Engineer: The target is a Dabb family protein from Anaerolineae, possibly one domain of it: MIRHVVLLKFKPEASAAERDDLVKMLGQLAHDVETVRELSVGVDFDGSARACDLALIVDFDDREGLNTYAVHPMHIPVKKRIGELCEGVYVVDYELA

The starting design is a 77-residue minibinder: SVEDLEFDEDDTKEDVKEKVAEQLGNELVQYVIEAVIENGLSSSDIAIKLWKKVLSEEELEELKEVLEIVKEFYEKR

Predicted complex (target, then binder):
Amino acid sequence: MIRHVVLLKFKPEASAAERDDLVKMLGQLAHDVETVRELSVGVDFDGSARACDLALIVDFDDREGLNTYAVHPMHIPVKKRIGELCEGVYVVDYELA
Amino acid sequence: SVEDLEFDEDDTKEDVKEKVAEQLGNELVQYVIEAVIENGLSSSDIAIKLWKKVLSEEELEELKEVLEIVKEFYEKR
């Protein structure tokens, strides 16, 4: 089992509507990409100096599932939108025991 | 054009992506190649398999050509 963890920081110019749309797009990946086993997306509630704005956590059966997700036709538009709206993208991939 | 694509040994992932973007006119193919560079070469053959259903024959050939150049660059390091 592989867990893919992504933390995002929005650009200041990303509007509330654009932020909300990205959160919905991220959530939809659970339905659109067949290798996704579990998906969680959540918005930071605290806004501390060290906080990011949102987190995406995605679970896959194996590395092949992650590699498929990374280049999947339904994921590529989401990746593009992240690049447009975010100034920080931080990723950790690890194996679950 | 793809024939003009050339990487230097000290190029970072960002340098490689920028050079690809400069030589490719197809934004969709560019984004797929960038995703392979960012995620790793294990996604290369997967990308070709998934995108052949979506891309035109010309777009698919461009994707394959550029991915081979990128693979050769990273494999010789």
């Amino acid at each position: 089992m592989i867990r893919h963890v992504v933390l995002l920081k929005f650009k200041p110019e990303a509007s509330a509507a654009e932020r909300d749309d990205l959160v919905k797009m991220l959530g939809q990946l659970a339905h659109d990409v067949e290798t996704v086993r579990e998906l969680s997306v959540g918005v930071d509630f605290d806004g501390s100096a060290r906080a990011c704005d949102l987190a995406l956590i995605v679970d896959f059966d194996d590395r092949e599932g992650l590699n498929t997700y990374a280049v999947h036709p339904m994921h590529i538009p989401v990746k593009k939108r992240i690049g447009e709206l975010c100034e920080g993208v931080y990723v950790v991939d690890y194996e679950l025991a | 054009s793809v024939e003009d694509l050339e990487f230097d040994e000290d190029d970072t992932k960002e340098d490689v992506k920028e050079k690809v973007a400069e030589q490719l006119g197809n934004e969709l193919v560019q984004y797929v190649i960038e995703a392979v560079i960012e995620n790793g070469l294990s996604s290369s053959d997967i990308a070709i398999k998934l995108w052949k259903k979506v891309l035109s024959e010309e777009e698919l050939e461009e994707l394959k050509e550029v991915l081979e150049i990128v693979k050769e660059f990273y494999e010789k390091r």

Where do they meet?

Analyst: Binder helices 2 and 3 lie against target residues N67, T68, A70, V71, I76, K79 and K80, all in helices, and H72 and P73 in a loop. Every structure and outcome here is a model's prediction, unverified by measurement.

Engineer: Binder E27, in helix 2, only grazes target K80. Does E27→D favour or disfavour binding?

Analyst: Neither, by prediction. D27 has no lasting target contact, while binder V32 picks up target I76. Shortening so marginal a side chain probably costs little. The starting design remains the current lead.

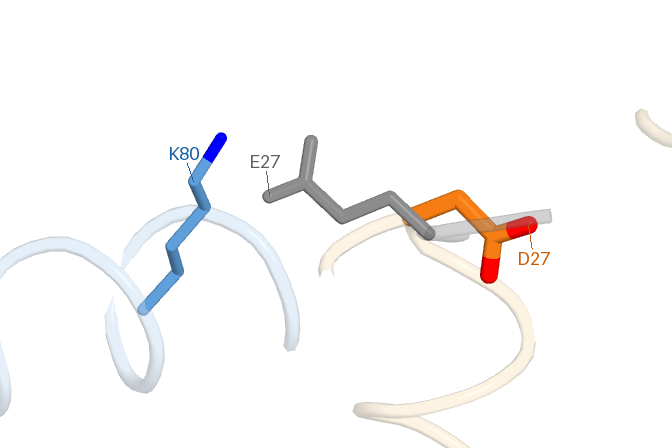
E27→D beside target K80, with the old side chain gray, the new one orange and target residues blue. These views use one predicted model apiece and draw its polar contacts as dashes; a bond that most other predictions lack is treated as absent in the text.

Engineer: Binder I46, in helix 3, rests on target N67, T68 and V71. What does I46→T do to affinity?

Analyst: It lowers predicted affinity sharply, leaving no reliable bound arrangement. Threonine is smaller and more polar, so it probably covers this patch poorly.

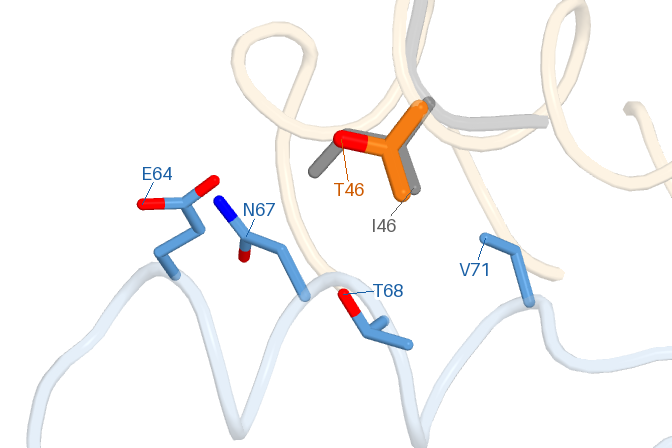
I46→T with target E64, N67, T68 and V71.

Engineer: Binder S43, in helix 3, hydrogen-bonds to the backbone of target N67 and touches V71. What happens to affinity with S43→A?

Analyst: Predicted affinity holds steady. A43 sits against N67, and binder S42 replaces binder N39 as a hydrogen-bond partner for that residue. The hydroxyl at 43 seems dispensable. The current lead stays.

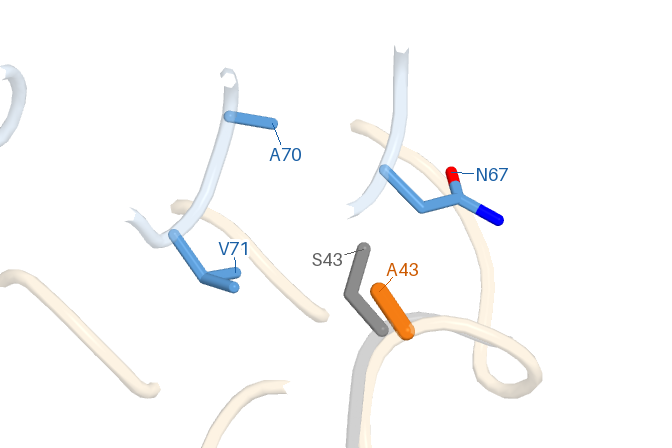
S43→A with target N67, A70 and V71.

Engineer: Back to binder E27, at the fringe of target K80. Good or bad for binding: E27→M?

Analyst: Very bad, in the model, which cannot place the binder with confidence. Aspartate keeps the negative charge and methionine removes it, so attraction to the lysine may matter even without close contact.

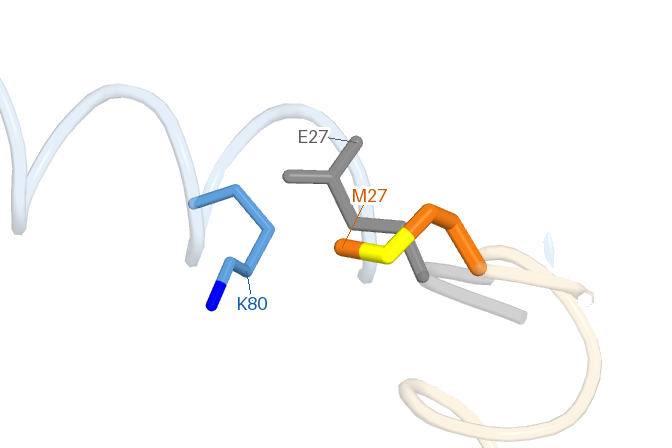
E27→M beside target K80.

Engineer: Could S43→N, replacing the binder serine that meets target N67 and V71, give a tighter hold?

Analyst: No, the expected hold is far looser, with no dependable pose. Since alanine is tolerated, asparagine is probably too bulky this close to the target's backbone.

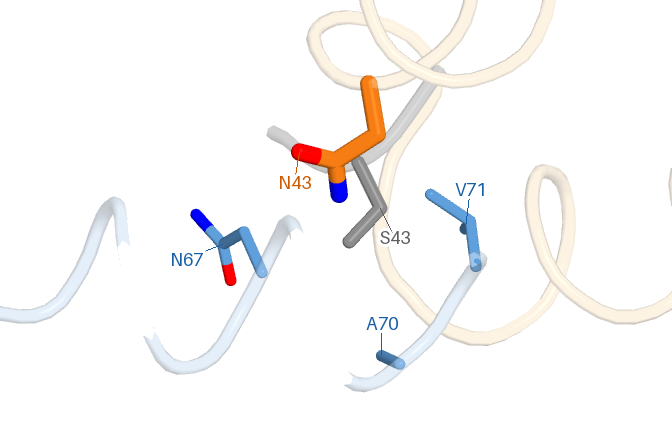
S43→N with target N67, A70 and V71.

Engineer: The next design pairs E27→D, near target K80, with I46→L, on target N67, T68 and V71. Does the pair favour binding?

Analyst: It disfavours predicted binding. D27 forms a salt bridge with K80 and L46 keeps the same partners, but binder S43 loses N67 and V71. E27→D alone is neutral, so leucine's different branching is the likelier cause, though it is not tested separately.

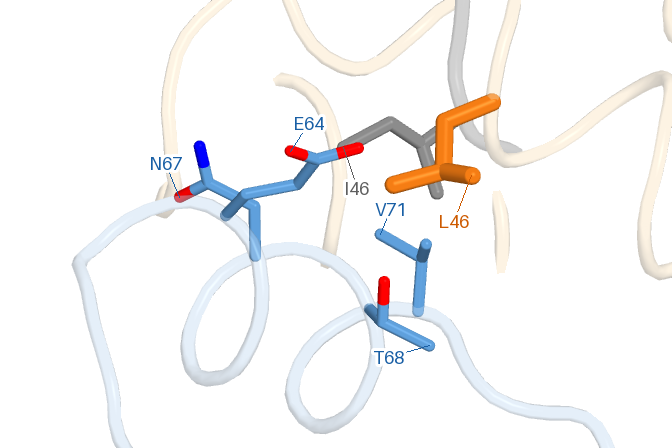
I46→L with target E64, N67, T68 and V71.

Engineer: Binder Y31, in helix 2, leans on target K80. What does Y31→L do to affinity?

Analyst: It raises predicted affinity. L31 keeps K80 and also reaches target I76. A compact hydrophobic side chain probably fits between the isoleucine and the lysine's carbon chain better than a phenol ring does. This design becomes the current lead.

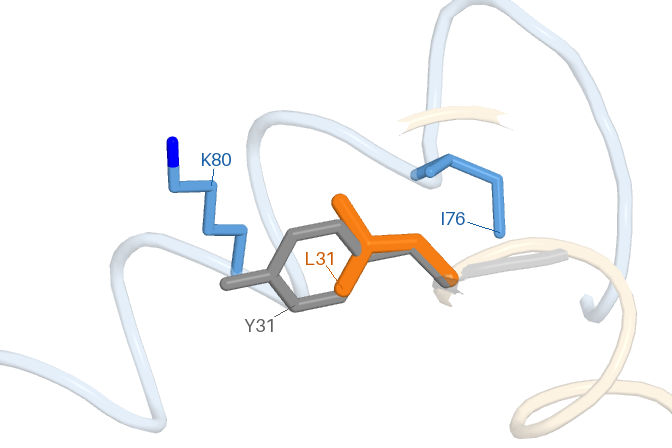
Y31→L with target I76 and K80.

Engineer: Binder N39, in helix 2, hydrogen-bonds to target N67 and touches A70. Binder L50, in helix 3, covers target H72 and P73. What happens with N39→R and L50→Y together?

Analyst: Computed affinity falls. R39 adds target L66, and Y50 adds target T68 and a hydrogen bond to the target's E34. However, binder S43 loses N67 and V71, and binder I46 loses N67. Either larger residue could be displacing helix 3.

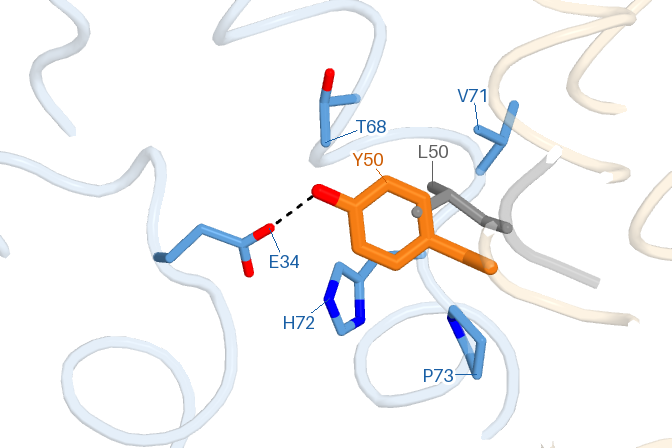
L50→Y with target E34, T68, V71, H72 and P73.

Engineer: Good or bad on the current lead: S43→A, removing the binder hydroxyl that bonds to target N67's backbone?

Analyst: Neither, as modelled. A43 touches N67 and binder S42 bonds to it, while binder N39's hydrogen bond and I46's contact there disappear. Again, smallness seems to count for more than the hydroxyl. Serine stays.

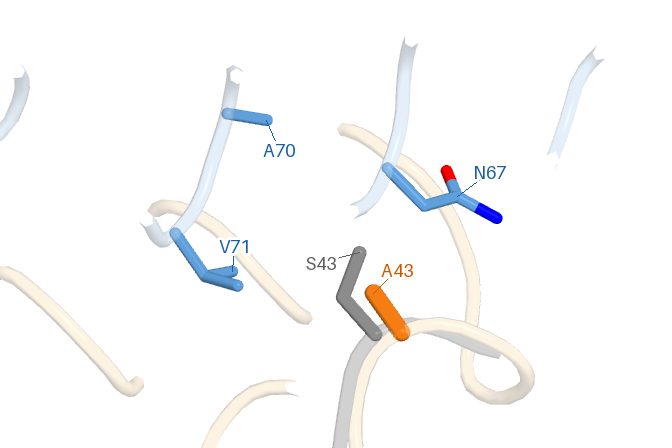
S43→A with target N67, A70 and V71.

Engineer: Could L50→Y alone, where the binder's leucine meets target H72 and P73, tighten the hold?

Analyst: No, the predicted hold stays similar. Y50 keeps both contacts, adds target T68, and packs against and hydrogen-bonds to target E34. That bond may only repay the cost of shedding water. This result points to N39→R as the burden in the earlier pair.

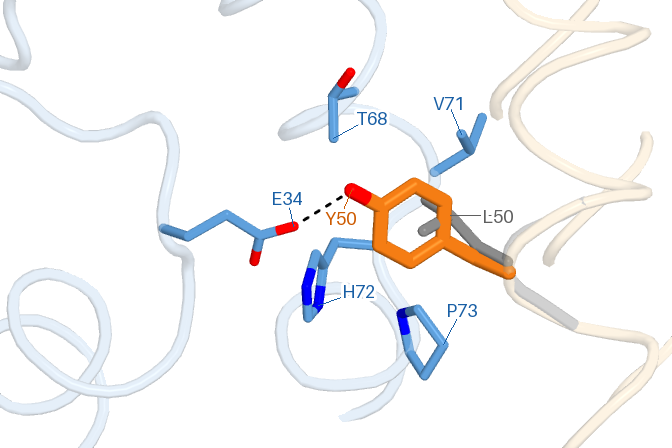
L50→Y with target E34, T68, V71, H72 and P73.

Engineer: In the current lead, binder E27 forms a salt bridge with target K80, and I46 lies on target N67, T68 and V71. Comment on E27→M with I46→L.

Analyst: Together they strongly disfavour modelled binding. M27 touches K80 but cannot pair with its charge. L46 keeps its partners, yet binder S43 again loses N67 and V71. Both mutations may contribute.

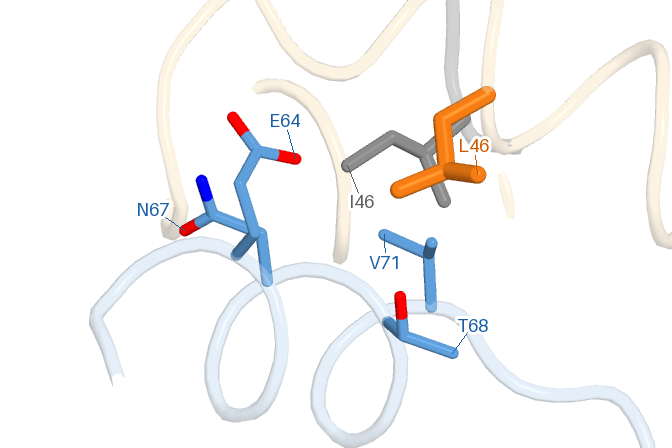
I46→L with target E64, N67, T68 and V71.

Engineer: What does N39→R alone do to affinity, replacing the binder asparagine that meets target N67 and A70?

Analyst: It lowers it, by prediction. R39 keeps those partners and adds target L66 and a salt bridge with target D93. But binder S43 comes away from N67 and V71, and I46 from N67. Accommodating arginine probably unseats helix 3, outweighing the added contacts.

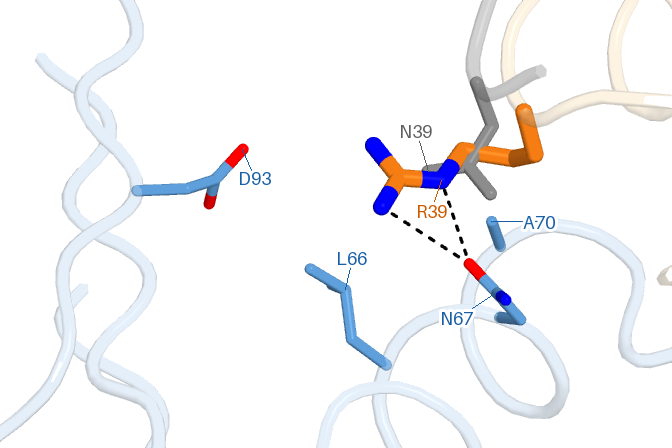
N39→R with target L66, N67, A70 and D93.

Engineer: Binder A35, in helix 2, nestles against target K79, and I46 against target N67, T68 and V71. What happens with A35→P plus I46→T?

Analyst: Expected affinity falls steeply, and no trustworthy pose emerges. Proline tends to disrupt helices, but I46→T alone is already very damaging, so the proline's share is unknown.

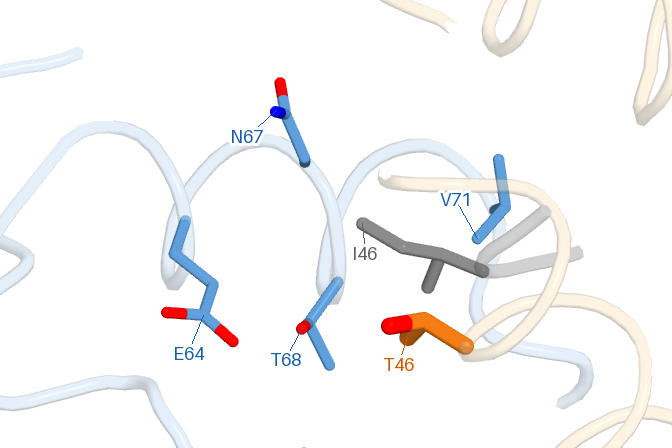
I46→T with target E64, N67, T68 and V71.

Engineer: Binder L28, in helix 2, has no persistent target contact. Good or bad: L28→T?

Analyst: Good for predicted binding. T28 also stays clear of the target, but binder E34 regains the salt bridge with target K79 seen in the starting design. The helix may settle differently, though no direct contact explains the gain. The current lead now carries L31 and T28.

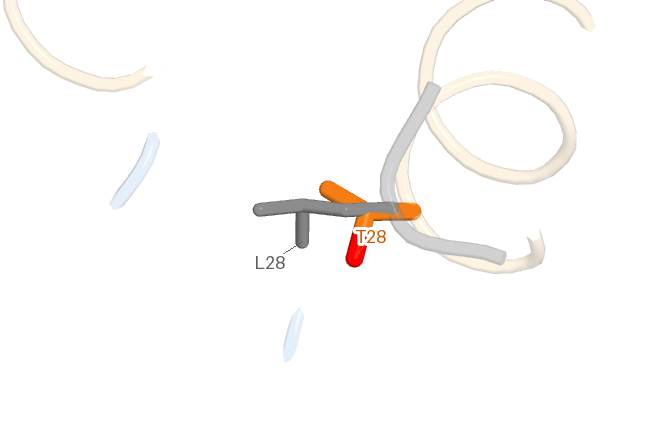
L28→T, with no target residue close enough to draw.

Engineer: Binder E34 and E38, in helix 2, both form salt bridges with target K79. Could E34→M with E38→F give a tighter hold?

Analyst: No, a much looser one is predicted. Neither new residue keeps a steady target contact. Binder A35 loses K79, and binder N39 and S43 lose their hydrogen bonds to target N67. The acids probably anchor helix 2, though their individual shares are unresolved.

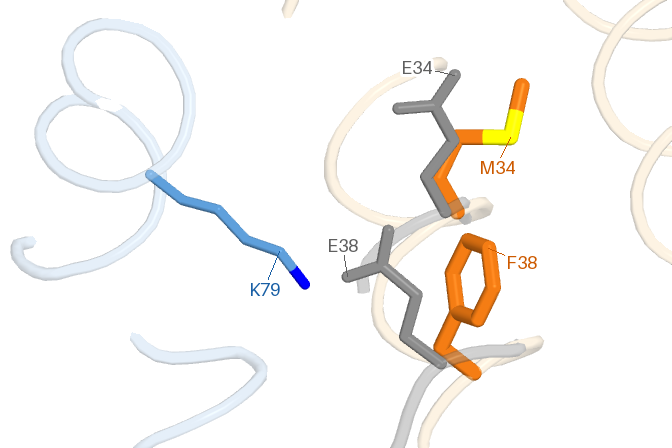
E34→M and E38→F with target K79.

Engineer: Binder L50 now touches target V71, H72 and P73. Does L50→Y favour binding here?

Analyst: The prediction is neutral again. Y50 gives up V71 while gaining target T68 and the hydrogen bond to target E34, apparently an even trade. The current lead keeps leucine.

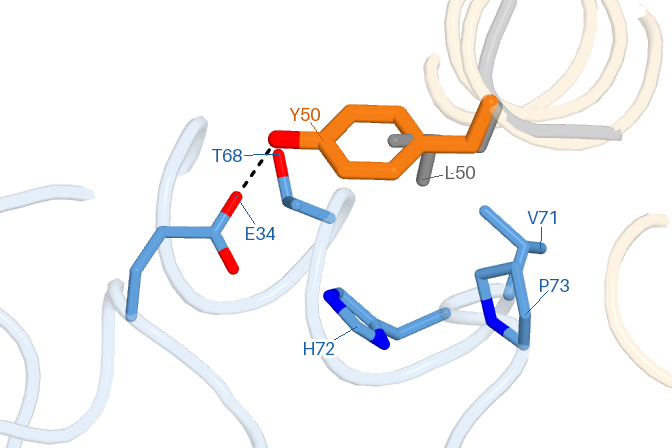
L50→Y with target E34, T68, V71, H72 and P73.

Engineer: Binder V32, in helix 2, just brushes target V71 and I76, and binder S42, in helix 3, brushes target N67. What do V32→I and S42→G do to affinity?

Analyst: They raise computed affinity. I32 packs against I76, while G42 remains marginal. Binder S43 adds packing against N67, and binder V54 loses target P73. Isoleucine's extra carbon may fill a gap, and glycine may let helix 3 sit closer, but neither is tested alone. Both join the current lead.

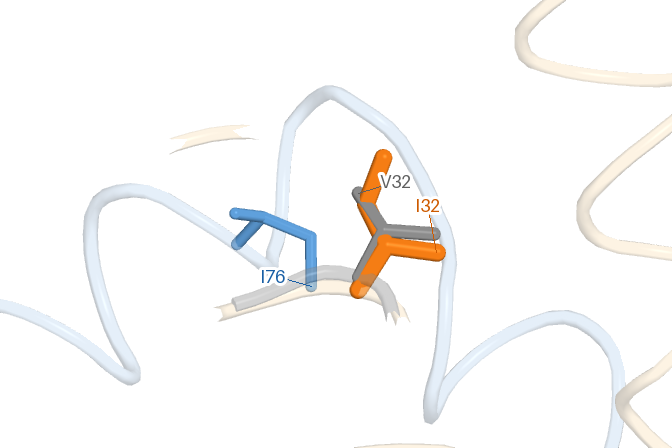
V32→I with target I76.

Engineer: Which design is best overall?

Analyst: That one, with L28→T, Y31→L, V32→I and S42→G. It is predicted to bind far better than the start, with a confidently modelled interface: SVEDLEFDEDDTKEDVKEKVAEQLGNETVQLIIEAVIENGLGSSDIAIKLWKKVLSEEELEELKEVLEIVKEFYEKR

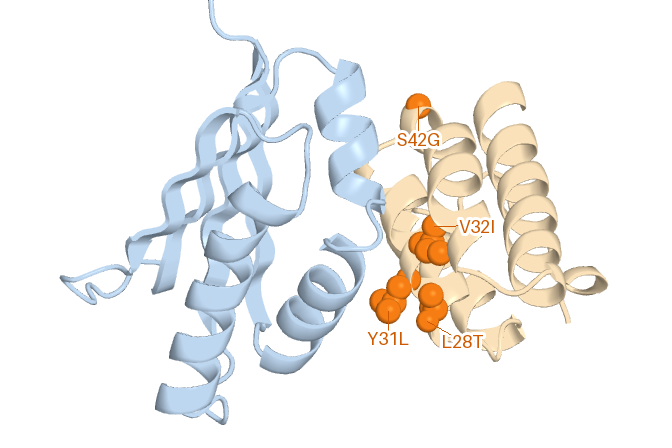
The whole final complex, with the target pale blue, the binder pale orange and side chains that differ from the start as orange spheres.

Engineer: What does this target want from a binder?

Analyst: The predictions favour a hydrophobic centre flanked by acids. Binder L31 and I32 cover target I76, and I46 covers target N67 and T68. Binder A47, L50 and W51 lie across target V71, H72 and P73, with W51 also bonding to V71's backbone, although 47 and 51 are never varied. Tyrosine is tolerated at 50 without benefit.

The target's lysines favour negative partners: binder E27, or aspartate, for K80, and binder E34 and E38 for K79, with A35 alongside. Near target N67, the predictions favour asparagine over arginine at binder position 39 and a small residue, serine or alanine, at 43. Away from the contact surface, threonine is preferred to leucine at 28.

They argue against swapping those acids for hydrophobic residues, enlarging 39 or 43, and putting threonine, or probably leucine, at 46. Extra contacts at the edge do not seem worth unseating helix 3.